# Designing a minibinder against a bacterial twin-arginine translocation pathway signal protein

The target is a bacterial protein annotated as a twin-arginine translocation pathway signal.

Target sequence: MNRRQFLKTGLAATAGILMPWPAMASLVNKDHRSLSLYNTHTGEHLRNIVYWEKGSYQHDSLQQINHLLRDHRTGETKAIDPNLLDLLHELHDRIPADTPFEIISGYRSPATNRQLQAHSRGVATKSLHMAGQAIDIRLRGYPLANLRKTATAMKRGGVGYYPRSNFVHIDTGRVRYW

Starting binder: MSKLYKKIKDLAELITLLASDISEDEMEELNYKIFKKMSKEEKEAYLKAFKEDLPDYRYVYEYLKKRA

Computed backbone of the complex, before any changes:
């Protein structure tokens, strides 16, 4: 936030002086957002990719993330919703694991969605996976139920629990759980 | 890998993408509806794909194997 830098309306240095030390330290500790991601279909890996730094989304990092999360069947990419990335960063930060998110599914292209619809009439025509607003994930070595519990506590979107398929669906849509 | 196996594996992989759109019970039933219409050779390929290439869907393999 530019406002977290106190917008510097002529009071930036004064605001810093007047702020308690613990509050100043807290502001400095939030200078970057990163993710570690592993694509289970392609074997591609991003480790500690910084995608947001000091108020700005990092274009090159976002492009690498969009590529990793592409529809693996068609190769098509979508600009992934930055709110989804921020959700994933915050989710991982709340978990006492340091392993990457394993990606089961990211972006789903219209072509892939049409193929699925040919085999099941229950397939949604406007899946949030098609909008770059949903992801199916797990964390190796961390209980899936605990991943779900942490995600539902965040109230940042939809959370779906698929224990036999071994993943949790996360999206930035309406808060709902299944 | 044979042309048949590649085709059948591709179908199996495609169907698993429905996992976050339908329930796991519906996933089992959908795979059975597809499987029961297959030839013997196609059924063997489908079971092999779920057993060897789709380990996250072991529950589908077990469901189909019992009904093979």

All structures and binding effects described here came from computation, and none was measured.

## Round 1: Leu11 and Glu24

The binder received glutamate in place of Leu11 and arginine in place of Glu24. Leu11, in helix 1, had rested against the target's His119. Glu24, in helix 2, had touched target Tyr162, formed a salt bridge with Arg164, and hydrogen-bonded to the Ser165 side chain and the backbone of Arg164 and Ser165.

Predicted binding was far weaker than for the starting design, and the changes were dropped. The variant could not be placed reliably on the target. An arginine facing Arg164 would probably be repelled, though the lost leucine may also have mattered.

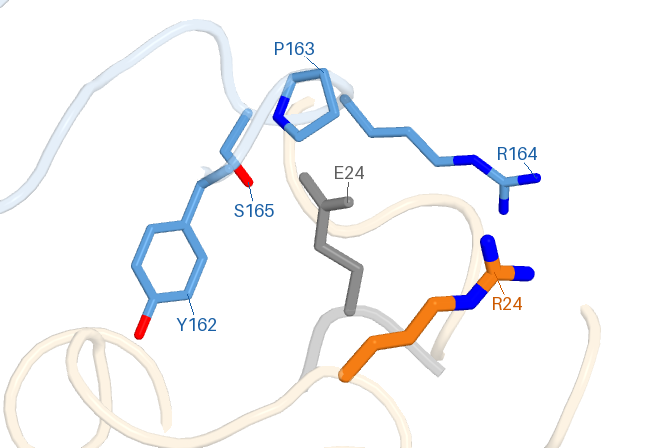
Arginine (orange) in place of Glu24 (gray), with target residues Tyr162, Pro163, Arg164 and Ser165 in blue. The close-ups each come from a single predicted structure, whose polar contacts are dashed; the text follows the consensus of the predictions, so the two can differ.

## Round 2: Lys48

The only change was glutamate in place of Lys48, a residue in the binder's helix 3 with no lasting target contact.

The variant came out far behind in the prediction and was set aside. It had no dependable binding position, and the contacts did not explain why this charge reversal cost so much.

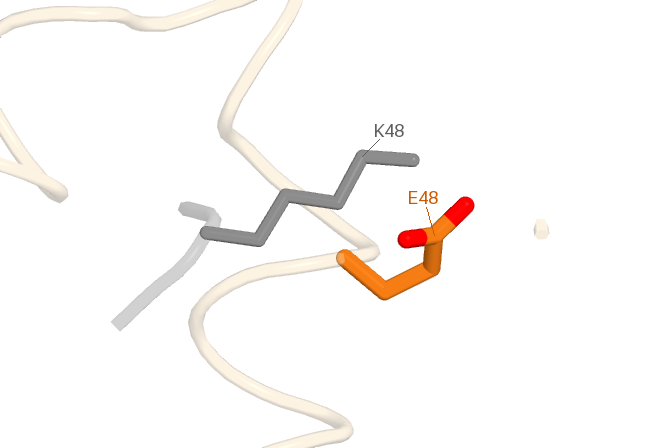
Glutamate in place of Lys48, overlaid on the earlier pose, with no target residue near enough to draw.

## Round 3: Leu14, Ser20 and Tyr59

This round put isoleucine in place of Leu14, glycine in place of Ser20 and tryptophan in place of Tyr59. Leu14, in helix 1, had lain against target Arg73, Gln115 and Leu116. Ser20, farther along that helix, had hydrogen-bonded to target His129 and Asp136 and, through its backbone, to Tyr162, while nestling among Tyr162, Phe167 and His169. Tyr59, in helix 4, had touched target Arg164 and hydrogen-bonded to Ser165.

The result was expected to be a far weaker binder, so the starting design stayed. No trustworthy complex emerged. Glycine lacks serine's hydroxyl and tends to loosen helices, which made it a plausible cause, but the changes were not tested separately.

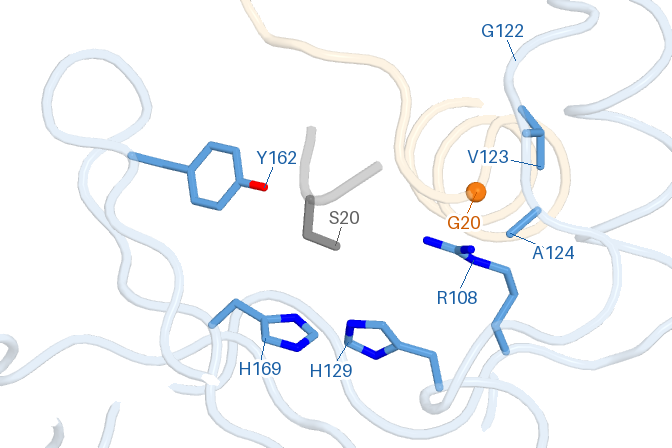
Glycine in place of Ser20, overlaid on the earlier pose, near target Arg108, Val123, His129, Tyr162 and His169.

## Round 4: Ser20

Here the binder had just glutamine in place of Ser20, the hydrogen-bonding partner of target His129 and Asp136.

Predicted binding fell sharply, and the change was discarded. The new contacts could not be established, but this round did isolate position 20. Glutamine is polar too, so polarity alone seemed insufficient: the site probably needed a hydrogen-bonding group on a short side chain.

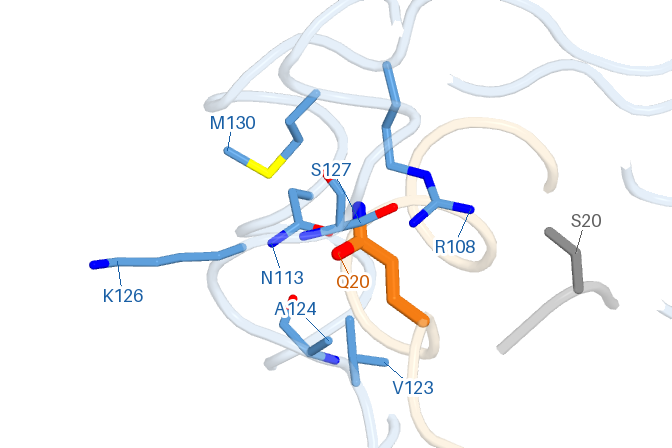
Glutamine in place of Ser20, overlaid on the earlier pose, near target Arg108, Asn113, Val123 and Ser127.

## Round 5: Leu14, Ala19 and Ser20

Helix 1 took isoleucine in place of Leu14, tyrosine in place of Ala19 and glycine in place of Ser20. On the target, Leu14 had touched Arg73, Gln115 and Leu116, Ala19 had met Phe167, and Ser20 had bonded to His129 and Asp136.

In the prediction this combination finished far behind the starting design and was not kept. Its placement was uncertain. As in round 3, losing the serine hydroxyl was a likely cost, and a bulky tyrosine may also have crowded Phe167.

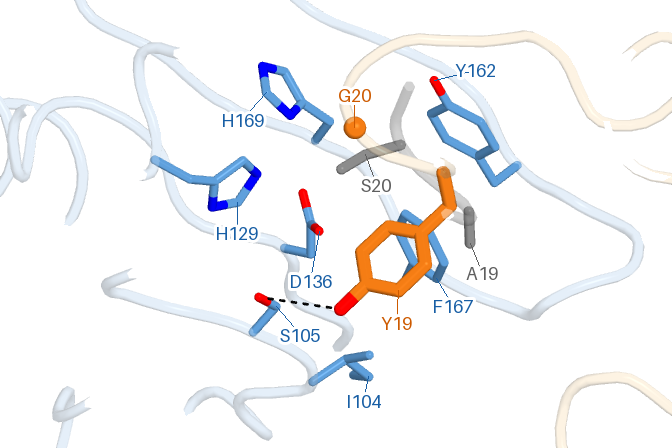
Glycine in place of Ser20 and tyrosine in place of Ala19, with target His129, Asp136, Tyr162, Phe167 and His169.

## Round 6: Asp21, Glu24 and Leu30

The changes were asparagine in place of Asp21, leucine in place of Glu24 and phenylalanine in place of Leu30. Asp21, in helix 1, had formed a salt bridge with target Arg108. In helix 2, Glu24 had paired with target Arg164 and Leu30 had touched target Ser120.

A far weaker binder was predicted, leaving the starting design in place. There was no reliable complex to inspect. Removing acids that faced target arginines probably hurt, while the phenylalanine's share remained unknown.

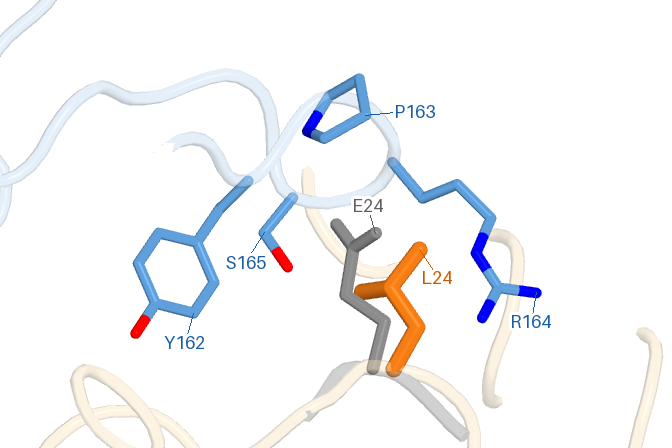
Leucine in place of Glu24, overlaid on the earlier pose, beside target Tyr162, Pro163, Arg164 and Ser165.

## Round 7: Ala45

This round tried leucine in place of Ala45, which sat in the binder's helix 3 without any persistent target contact.

It came out far ahead in the prediction and became the best design so far. Leu45 made no lasting contact with the target either, so the contacts did not account for the gain. The larger hydrophobic side chain may have filled space between the binder's helices and steadied its binding face.

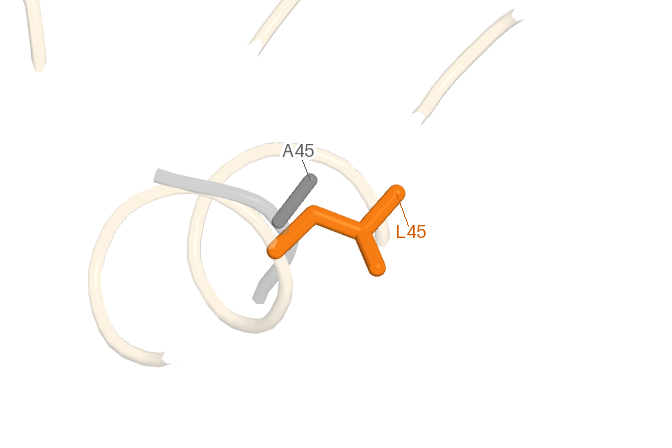
Leucine in place of Ala45, with no target residue near enough to draw.

## Round 8: Leu14 and Glu24

The Leu45 design received glutamate in place of Leu14 and tryptophan in place of Glu24. Leu14 had leaned on target Arg73, Gln115 and Leu116, and Glu24 had gripped the target loop at Arg164 and Ser165.

Predicted binding was far weaker than for the best design so far, and neither change was retained. The binder found no convincing position. Tryptophan cannot reproduce a carboxylate's salt bridge, and a charge beside the hydrophobic Leu116 was probably unfavorable as well.

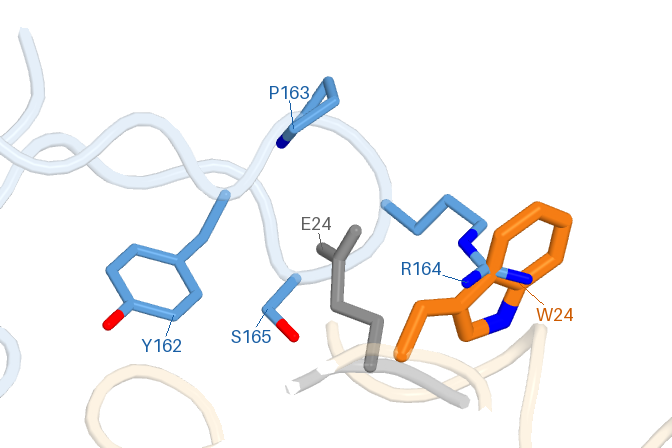
Tryptophan in place of Glu24, overlaid on the earlier pose, beside target Tyr162, Pro163, Arg164 and Ser165.

## Round 9: Met27, Phe50 and Pro55

The binder took phenylalanine in place of Met27 in helix 2, tyrosine in place of Phe50 in helix 3, and lysine in place of Pro55 in a loop. None of the old residues had consistently touched the target.

Predicted binding was stronger, and all three changes were carried forward with Leu45. The new residues also stayed out of regular contact, and binder Leu17 stopped touching target Arg73. An effect on the binder's own fold was possible, but the contacts offered no explanation and no single change could be credited.

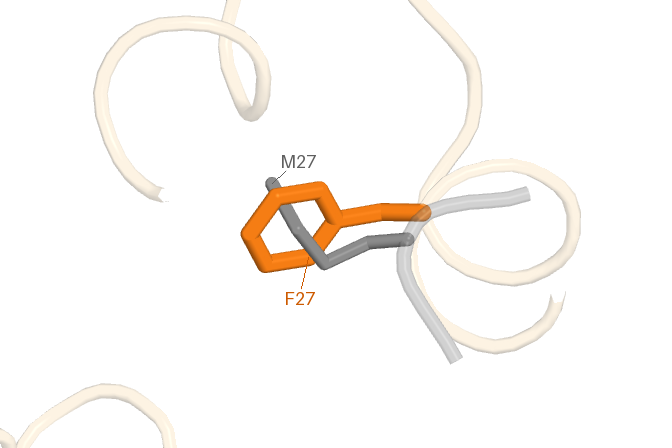
Phenylalanine in place of Met27, with no target residue near enough to draw.

## Round 10: Leu17 and Lys48

This round combined alanine in place of Leu17 with glutamate in place of Lys48. Leu17, in helix 1, had touched target Leu116 and made a backbone hydrogen bond to Arg108. Lys48 had no regular partner on the target.

The pair came out ahead in the prediction, and both changes joined the best design so far. Ala17 kept the leucine's contacts, and Glu48 made no lasting ones. Binder Glu13 gained a hydrogen bond to target His72 and a salt bridge with Arg73, while binder Asp10 and Leu14 lost their contacts with that arginine.

The smaller residue at 17 may have let Arg73 settle toward Glu13, though this was not isolated. Glu48 had fared very poorly alone in round 2, so its effect apparently depended on the surrounding sequence.

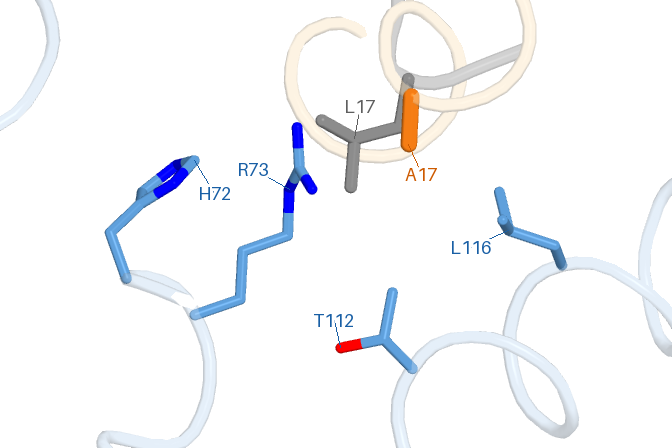
Alanine in place of Leu17, with target His72, Arg73, Thr112 and Leu116.

## Round 11: Ile34

The single change was asparagine in place of Ile34, a helix 2 residue that had only grazed target His119.

The variant was expected to be a far weaker binder and was dropped. No credible bound arrangement was found. So faint a contact seemed unlikely to explain the loss. More probably isoleucine supported the binder's hydrophobic core, a job poorly suited to asparagine, which is polar and a weak helix former.

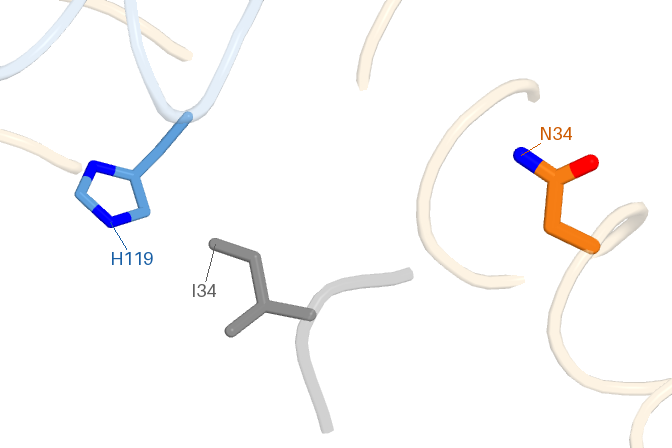
Asparagine in place of Ile34, overlaid on the earlier pose, near target His119.

## Round 12: Leu11, Ser20 and Asp21

Helix 1 received methionine in place of Leu11, arginine in place of Ser20 and glutamine in place of Asp21. On the target, Leu11 had touched His119, Ser20 had bonded to His129, Asp136 and Tyr162, and Asp21 had paired with Arg108.

The prediction put this variant far behind, and the best design so far stood. Its contacts could not be read with confidence. Arginine was probably too long for the serine's site, and glutamine offered Arg108 no negative charge, but their separate costs were unknown.

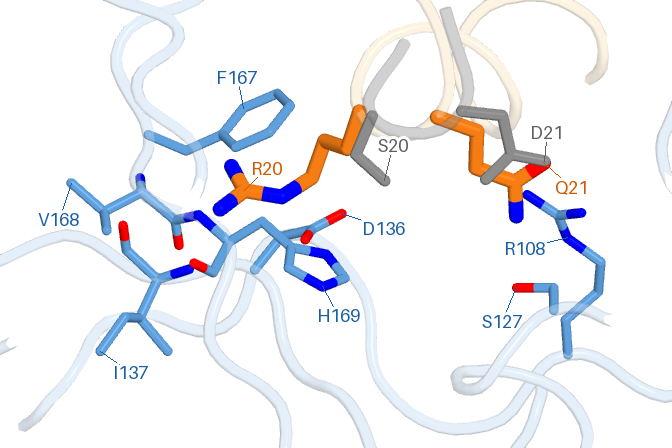
Arginine in place of Ser20 and glutamine in place of Asp21, overlaid on the earlier pose, near target Arg108, Asp136, Phe167 and His169.

## Round 13: Glu13 and Leu30

Next came tyrosine in place of Glu13 and tryptophan in place of Leu30. Glu13, in helix 1, had hydrogen-bonded to target His72 and held Arg73 through a salt bridge and a backbone hydrogen bond. Leu30 had rested on target Ser120.

Predicted binding was weaker, so neither change was kept. Tyr13 lay against target His41, His72 and Arg73, hydrogen-bonded to the histidines and retained the backbone bond. Trp30 still touched Ser120. Binder Thr16 gained a hydrogen bond to Arg73, while binder Ile15 lost contact with target His119.

The added contacts may not have repaid the loss of the salt bridge and the Ile15 packing, or the bulky tryptophan may have shifted the helices.

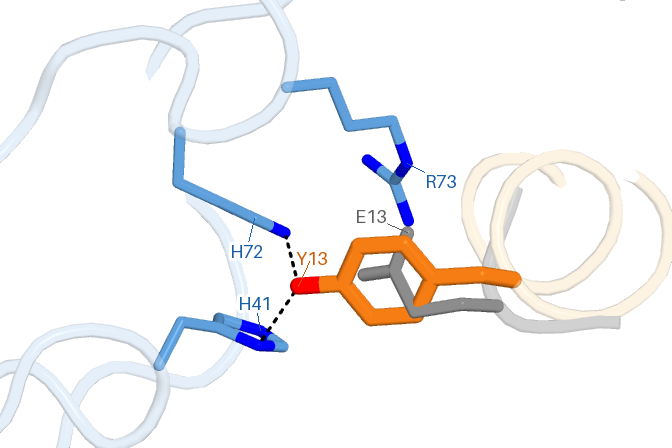
Tyrosine in place of Glu13, with target His41, His72 and Arg73.

## Round 14: Ile15, Ala17 and Ser20

The binder had serine in place of Ile15, asparagine in place of Ala17 and glutamate in place of Ser20. In helix 1, Ile15 had touched target His119, Ala17 had contacted target Leu116 and Arg108, and Ser20 had bonded to target His129 and Asp136.

Binding was predicted to be far weaker, and the changes were abandoned. No well-defined complex resulted. Glutamate would bring extra length and a like charge close to Asp136, and the other changes made nonpolar contact points polar. Any of these could have contributed.

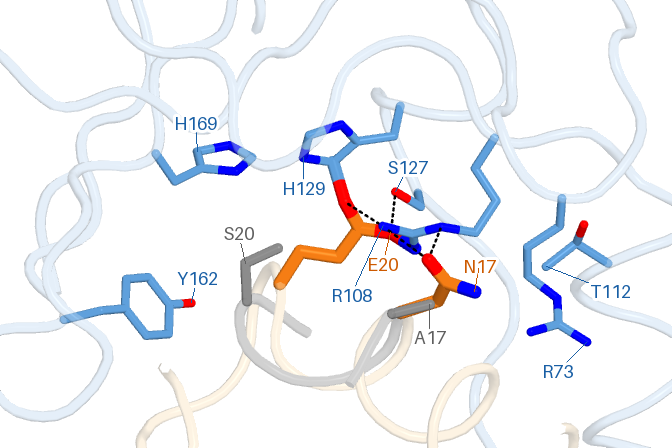
Glutamate in place of Ser20 and asparagine in place of Ala17, with target Arg73, Arg108, His129, Tyr162 and His169.

## Round 15: Asp21, Glu24 and Asp56

This round put lysine in place of Asp21, isoleucine in place of Glu24 and threonine in place of the loop residue Asp56. These binder acids had formed salt bridges with target Arg108, Arg164 and Arg138, respectively.

The variant fell far behind in the prediction and went no further. It could not be positioned with any certainty. Lost charge complementarity was the likely reason, with Lys21 possibly repelling Arg108 as well.

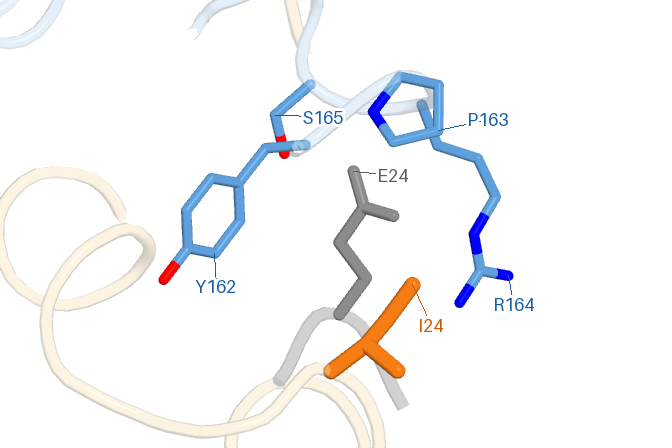
Isoleucine in place of Glu24, overlaid on the earlier pose, beside target Tyr162, Pro163, Arg164 and Ser165.

## Round 16: Glu24, Asp56 and Tyr57

The changes were leucine in place of Glu24, glutamate in place of Asp56 and histidine in place of Tyr57. Glu24 had bonded to target Arg164 and Ser165. In the binder's loop, Asp56 had paired with target Arg138 and Tyr57 had touched Ser165.

This variant was expected to bind far more weakly and was rejected. Its binding position was unresolved. Because position 56 kept its charge, suspicion fell mainly on leucine's inability to make Glu24's polar bonds, although the loop changes could not be excluded.

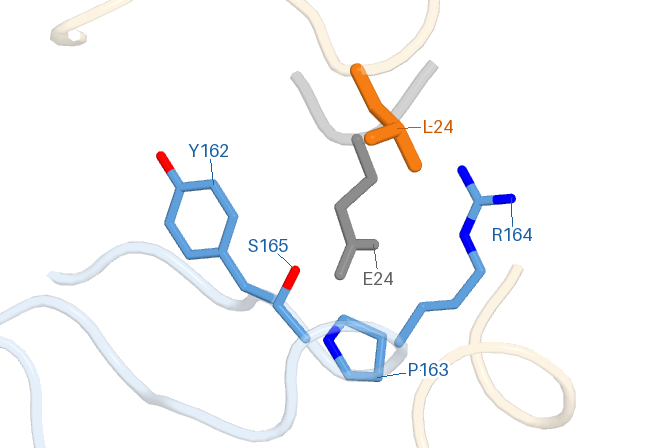
Leucine in place of Glu24, overlaid on the earlier pose, with target Tyr162, Pro163, Arg164 and Ser165.

## The best design and what the predictions favored

The overall best was the round 10 design, with far stronger predicted binding than the start. It carried alanine in place of Leu17, phenylalanine in place of Met27, leucine in place of Ala45, glutamate in place of Lys48, tyrosine in place of Phe50 and lysine in place of Pro55.

Final binder: MSKLYKKIKDLAELITALASDISEDEFEELNYKIFKKMSKEEKELYLEAYKEDLKDYRYVYEYLKKRA

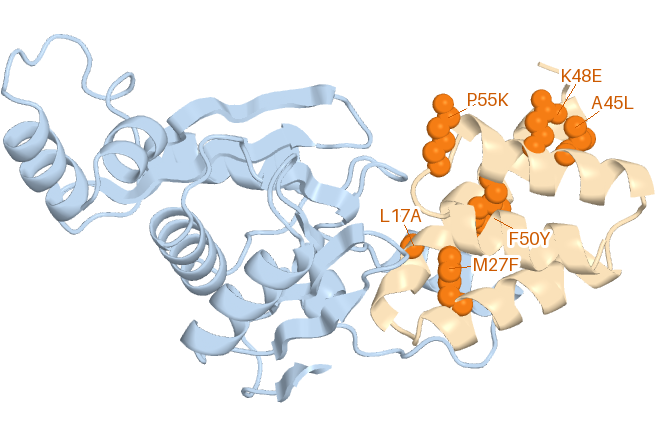
The whole final complex, with the target in pale blue, the binder in pale orange and the side chains that differ from the start as orange spheres.

The predictions favored a small hydrogen-bonding serine at binder position 20, reaching target His129 and Asp136 beside Tyr162 and Phe167. Around it they favored acids facing the target's arginines: Glu13 for Arg73, Asp21 for Arg108, Asp56 for Arg138, and Glu24, Asp25 and Glu28 for Arg164. Every variant lacking Asp21 or Glu24 came out far behind, though each carried other changes too, and Asp25 and Glu28 were never varied.

The favored helix 1 also offered nonpolar side chains: Leu11 and Ile15 against target His119, Leu14, Ala17 and Leu18 around target Leu116, and Ala19 against target Phe167. Binder Leu30 met target Ser120, and binder Tyr57 and Tyr59 met target Ser165. Away from the interface, the predictions clearly favored hydrophobic Leu45 and Ile34, probably as support for the fold.

The things to avoid, by these predictions, were glycine or a longer side chain at position 20, removing or reversing the charges that faced the arginines, and putting polar residues at the binder's hydrophobic positions.